Substitutions in a minibinder against a Zn-dependent hydrolase

The target is a Zn-dependent hydrolase (glyoxylase) from Thermotogales.

Target sequence: MNLAKLSLSQIEILKTSGEFETSTYKFNLDGITYLIDPGFGIGGKVKKDRQVDVIITHGHYDHISGLPEIDFDRIYISPEDSIALTDPISNLSAFFTEPFAFEVEWYNIDEYFQTIVAPGHTPGSRIIIFEGVIFTGDVVFSNSIGRVDLYVDKLEQAEMRKQMTATIKRLRGLFKTLPEDWYICPGHGDIVTIKRLFEINPFFK

Starting binder, the first template: SLKQHLAGLNKAQFEAIRDQIMSAYFSAKANKEELEAEGPMEHAETIAYLQRLMTNLLKLKEIVKQAYRDKFGQTLEFPGL

Structure prediction before any mutation:
Amino acid sequence: MNLAKLSLSQIEILKTSGEFETSTYKFNLDGITYLIDPGFGIGGKVKKDRQVDVIITHGHYDHISGLPEIDFDRIYISPEDSIALTDPISNLSAFFTEPFAFEVEWYNIDEYFQTIVAPGHTPGSRIIIFEGVIFTGDVVFSNSIGRVDLYVDKLEQAEMRKQMTATIKRLRGLFKTLPEDWYICPGHGDIVTIKRLFEINPFFK
Amino acid sequence: SLKQHLAGLNKAQFEAIRDQIMSAYFSAKANKEELEAEGPMEHAETIAYLQRLMTNLLKLKEIVKQAYRDKFGQTLEFPGL
Repeated sequence: MNLAKLSLSQIEILKTSGEFETSTYKFNLDGITYLIDPGFGIGGKVKKDRQVDVIITHGHYDHISGLPEIDFDRIYISPEDSIALTDPISNLSAFFTEPFAFEVEWYNIDEYFQTIVAPGHTPGSRIIIFEGVIFTGDVVFSNSIGRVDLYVDKLEQAEMRKQMTATIKRLRGLFKTLPEDWYICPGHGDIVTIKRLFEINPFFK
Repeated sequence: SLKQHLAGLNKAQFEAIRDQIMSAYFSAKANKEELEAEGPMEHAETIAYLQRLMTNLLKLKEIVKQAYRDKFGQTLEFPGL
């Protein structure tokens, strides 16, 4: 695996507002400014002096709602979650607030970044891995994992739970092979090292 | 916006959205009725949550129906709803 280097000191962490406090991450790499998971209100936190490229870990409203507020060139999302950009039920906005849809050209995240396929929280959840920093979206948090009970269909919930169990097992094995001082940057809450993750997260021990 | 997105859809795409709304609505309704039969006081918070989801899905239904009528001059049917 030939990973681009990224250190935590290169990353600006922008906490966004709305029903959920989403961590939007901003960094520059090879002359391009990237924005991961633009949450609601991000437009007031990002200078509009250049276009950004957007990376979306998964298609929930609180991670895509800022798209209309920013000047972007490309957005990257998994094919499985791309429907959520225009489907208020899939992106959960239909359940909480005004239904959200934002029709836009998207690019397959797996073709441009080193990703880990991590279904469970959503069908198309992706972890984006750099040398030094891992963006886990809502799959892995510092002391918990993503919810799998947000969909009302019982069969779909059971399938998501099965997928999440398998995903976490694979990630536990993978993260044990990585340097302990690399950072986990989740979609919500605190950033921790891999070492700290294994100390405090019950699903990682 | 949702209005702009819906304005660009064909009839088959509207029908898929209708089916998705109906599936989510009736799944929530069935779950709610099961919990009510088990114990309405024991499950009160979940029952209220499911009722709120059903209400919000009906609002989405009306938005979709209006967009369909605006575009095709016809009524998009939601059978049983």

All structures and outcomes here are computed predictions, and none has been checked by experiment.

The first mutant, Q20V/I21V, is far inferior to the template by the score. On binder helix 2, Q20 hydrogen-bonds to target D87 and rests against target I89, which binder I21 only grazes. Valine cannot make that bond and is a poor helix former. Either drawback might matter, but the mutant has no reliable predicted placement, and the two substitutions cannot be judged separately.

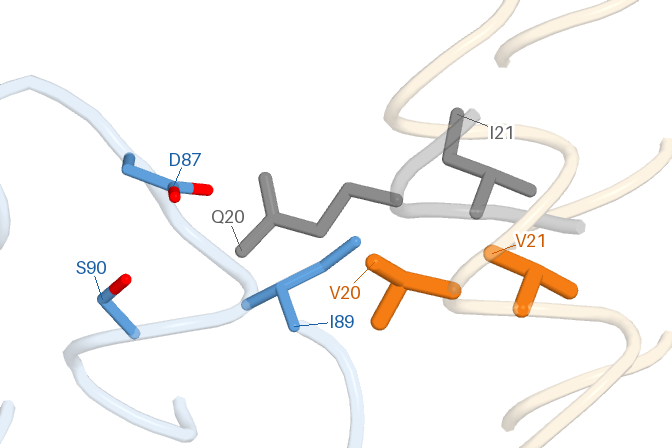
Q20V/I21V near target D87, I89 and S90, with old side chains in gray, new ones in orange and target residues in blue. These views use one predicted model apiece and draw its polar contacts as dashes; only those that persist from model to model count as bonds in the text.

S27Y/Y49I is also far inferior. In the template, S27 on helix 2 sits against target V152, while Y49 on helix 3 just reaches target L150. A tyrosine may be too bulky for the serine's place, though without a dependable model of the complex, neither substitution can be singled out.

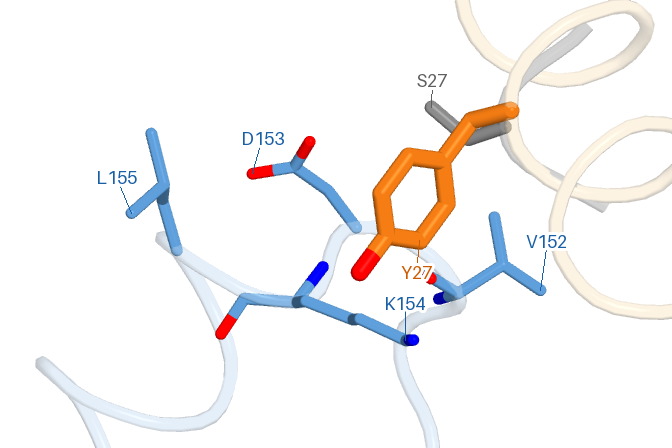
S27Y laid onto the template's pose, beside target V152, D153, K154 and L155.

By the score, L57I/I63E is inferior. Both positions lie on binder helix 3, where L57 contacts target I89 and F95, and I63 brushes target P99. Altered branching or a new charge could disturb this nonpolar patch, but where the mutant sits is uncertain.

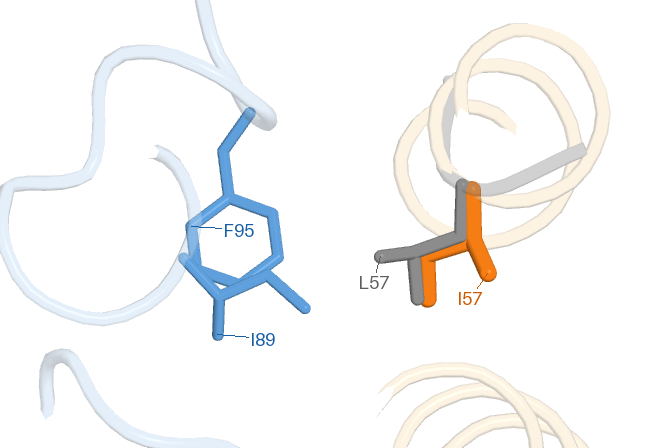
L57I overlaid on the template's pose, with target I89 and F95.

A24G gives an inferior mutant. The alanine, on binder helix 2, only skims target V152, and the mutant cannot be placed with confidence, so contacts explain little. Glycine's flexibility may loosen the helix.

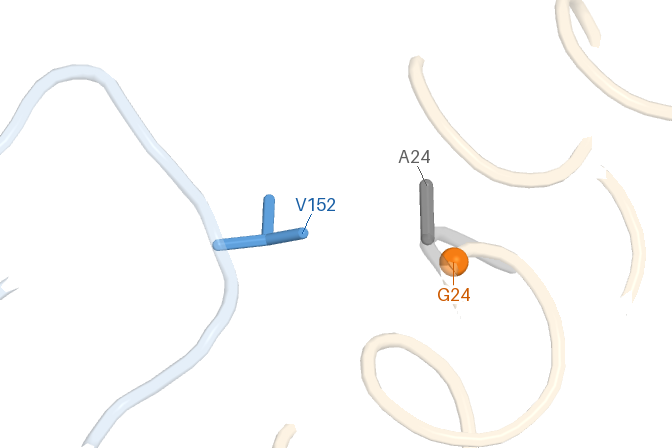
A24G overlaid on the template's pose, next to target V152.

With E34N/L60M, the design is far inferior by the score. Binder E34 on helix 2 forms a salt bridge with target K154, and L60 on helix 3 lies against target I89 and P99. Asparagine removes the charge and methionine reshapes the hydrophobic contact. No trustworthy pose emerges, and either change could be responsible.

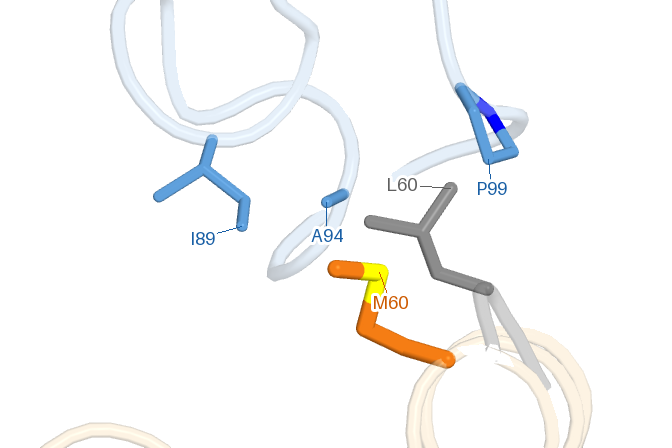
L60M among target I89, A94 and P99.

H5L comes out inferior. The histidine on binder helix 1 leans on target T86 and hydrogen-bonds to target E103. Leucine offers that carboxylate no partner, a plausible cost, although the mutant's own contacts are unresolved.

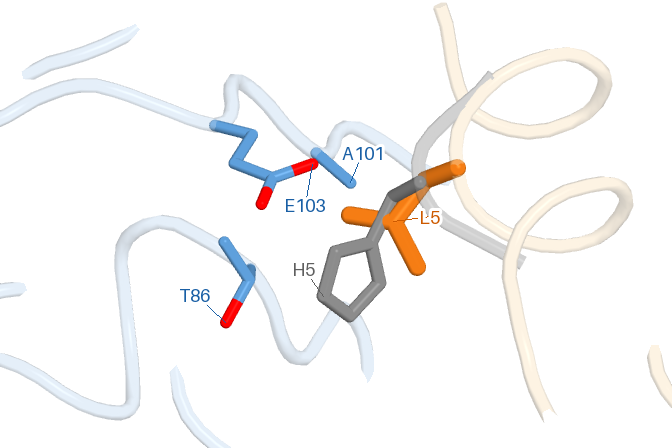
H5L with target T86, A101 and E103.

L60Y is far superior by the score and becomes the template. Where leucine touches target I89 and P99, tyrosine also reaches P88 and A94. The broad ring probably covers this proline-lined surface more fully, as aromatic faces pair well with proline rings. Elsewhere, binder A24 meets target F95, and binder R52 gains a salt bridge to target E19 and a hydrogen bond to the backbone of F96. Binder Q20 loses its bond to target D87, suggesting that this bond is dispensable.

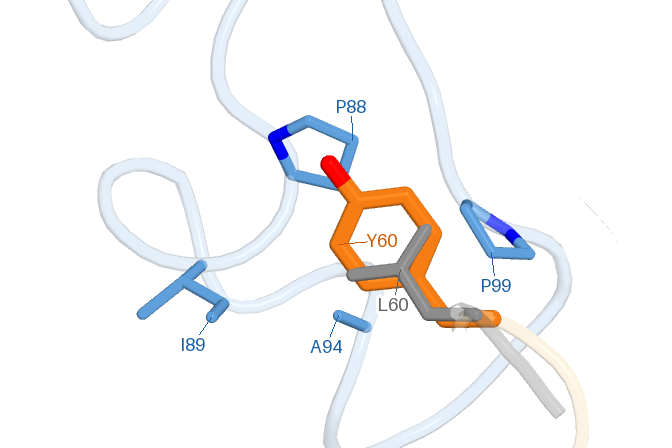
L60Y among target P88, I89, A94 and P99.

R52M is about level with the new template, which stays. On binder helix 3, methionine gives up arginine's links to target E19 and the F96 backbone and settles against F96, as does binder L53. The added nonpolar contact may offset the lost polar bonds.

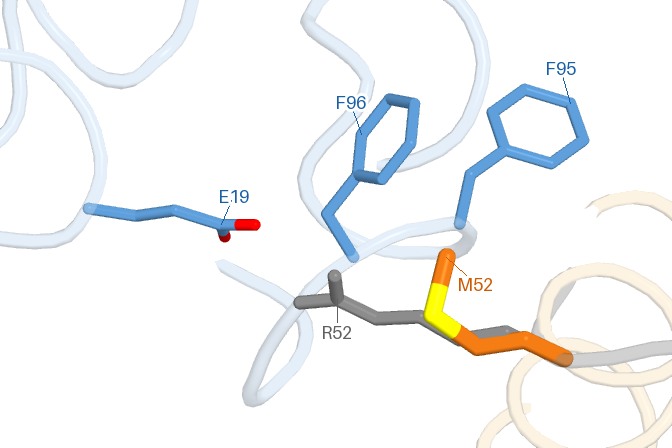
R52M beside target E19, F95 and F96.

The charge reversal E34R is inferior by the score. The binder's salt bridge to target K154 gives way to two positive charges close together. Repulsion in place of attraction is the likely cause, and a new contact between binder L53 and target F96 does not make up for it.

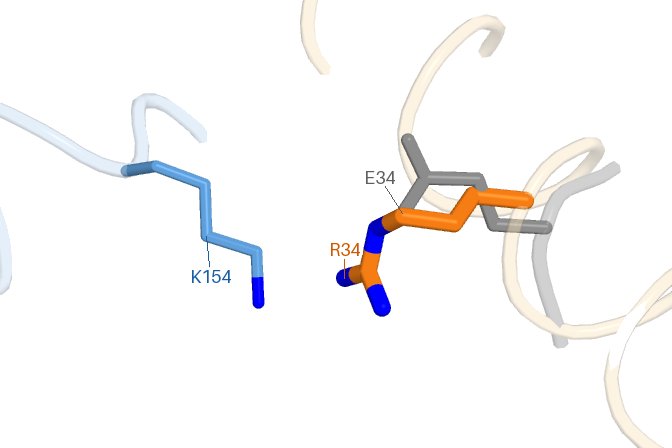
E34R next to target K154.

Q20V/Y49L proves inferior too. Binder Q20 now only grazes target D87 and I89, and valine makes firmer contact with I89, while binder L57 loses its own contact there. Binder Y49 rests on target F96 and hydrogen-bonds to the backbone of target L150, whereas leucine scarcely reaches F96. Poorer packing at either site could account for the result.

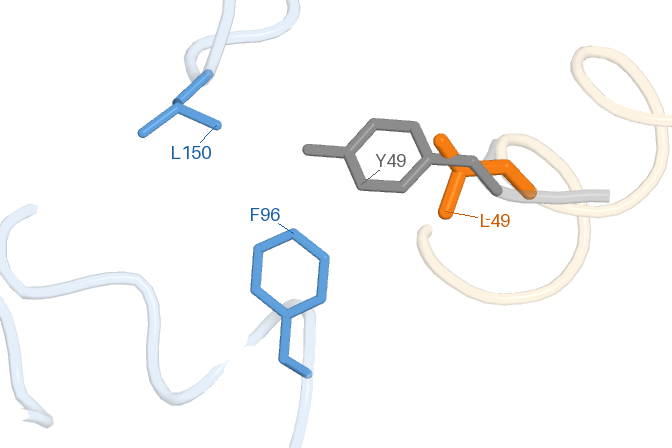
Y49L with target F96 and L150.

By the score, R52K is roughly equal to the template, so arginine is kept. Lysine retains the charge but loses the bonds to target E19 and F96, only brushing F95 and F96. Together with R52M, this suggests that arginine's polar bonds add little overall, however convincing they look.

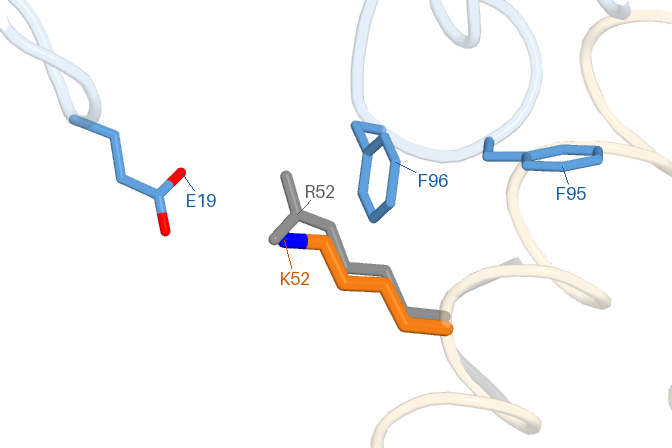
R52K beside target E19, F95 and F96.

T46R/L53M is superior, and both helix 3 substitutions are carried forward. Binder T46 has no consistent target contact, but the longer arginine reaches target D149 with a salt bridge and a hydrogen bond to its backbone, despite nearing the positive target R147. Methionine keeps leucine's contacts with target F95 and V152. Binder N56 gains contact with target F96, while binder A24 and A28 lose target F95 and V152, respectively. The D149 pairing is an appealing explanation, but neither substitution is tested alone.

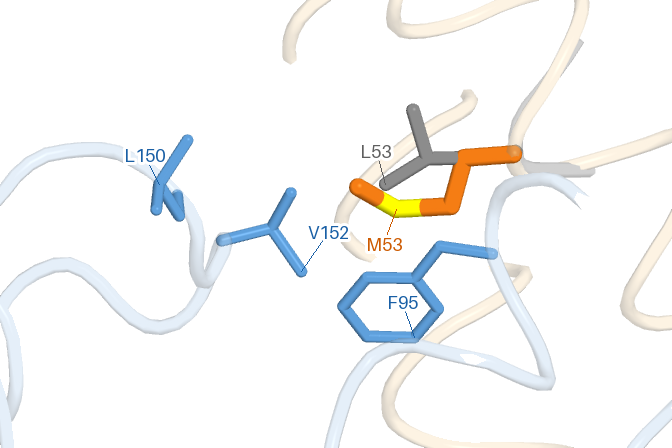
L53M among target F95, L150 and V152.

The reversion Y60L is far inferior to this template by the score. The binder shifts to a different pose, with leucine touching target A94 and F95 and losing tyrosine's contacts with P88, I89 and P99. This supports the idea that the ring helps seat the whole binder.

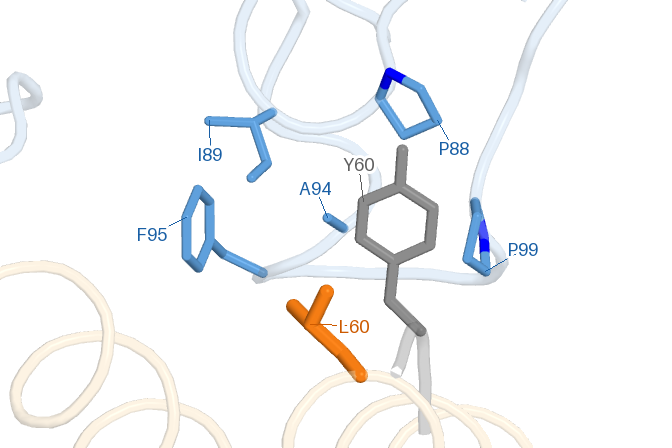
Y60L with target P88, I89, A94, F95 and P99.

L2K yields an inferior design. On binder helix 1, leucine nestles against target P88, P99 and A101. Lysine keeps only P99 of these and adds a salt bridge to target E98. The ion pair apparently does not repay the lost hydrophobic packing.

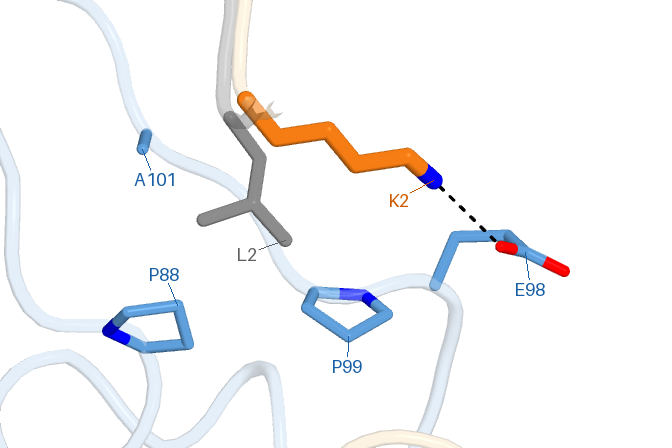
L2K near target P88, E98, P99 and A101.

Y49M is superior by the score and is kept. In this template, binder Y49 lies against target L150 and hydrogen-bonds to its backbone, while methionine lies against target F96 instead. Binder A24 and A28 regain target F95 and V152, and binder R46 adds close packing with target D149. A flexible, unbranched chain may reach F96 better than leucine does in the earlier double mutant, while letting nearby residues settle. The tyrosine's hydrogen bond appears unnecessary.

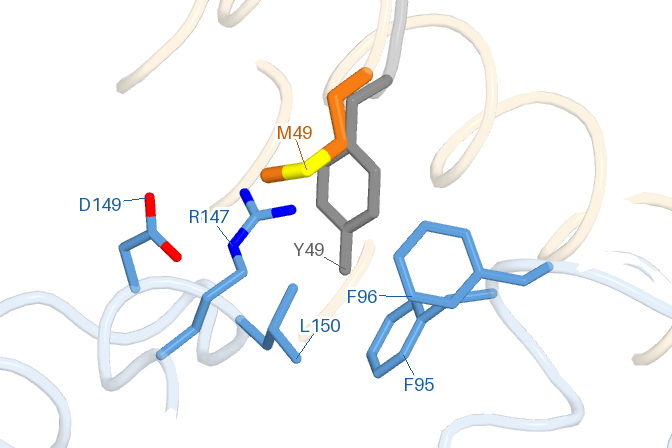
Y49M among target F95, F96, R147, D149 and L150.

The best design overall carries T46R/Y49M/L53M/L60Y. It is far superior to the start by the score, and its interface is predicted with confidence.

Final sequence: SLKQHLAGLNKAQFEAIRDQIMSAYFSAKANKEELEAEGPMEHAERIAMLQRMMTNLLKYKEIVKQAYRDKFGQTLEFPGL

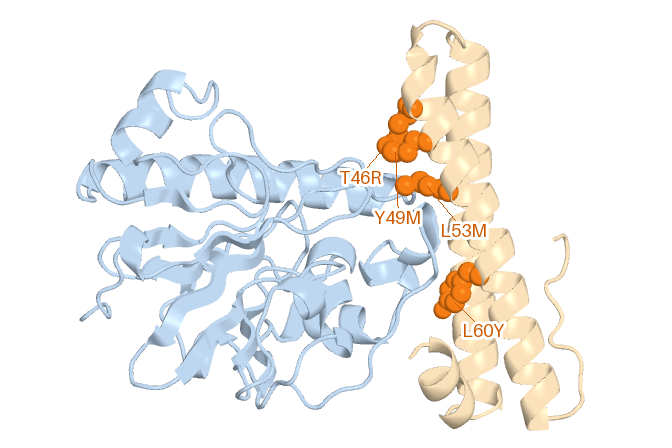
The final complex, with the target in pale blue, the binder in pale orange and side chains that differ from the start as orange spheres.

The predictions favor a binder that covers this target's nonpolar surface, above all with a tyrosine at position 60 against target P88, I89, A94 and P99. Along the same helix, binder M49, M53, N56 and L57 gather around target F95 and F96, with methionine preferred to tyrosine at 49. Binder position 2 favors hydrophobic leucine by the target's prolines. The small binder residues A24, S27 and A28 fit against target F95 and V152, though the evidence that they must be small is limited.

Around that core, the predictions favor a hydrogen-bonding histidine at binder position 5 for target E103 and an acid at 34 for target K154. Arginine at 46 suits target D149, with support only in combination with M53, while binder position 52 accepts arginine, lysine or methionine. The changes to avoid in the binder are leucine at 60, lysine at 2, leucine at 5, glycine at 24 and a positive charge at 34. Valine at 20 is also suspect, but it appears only in double mutants.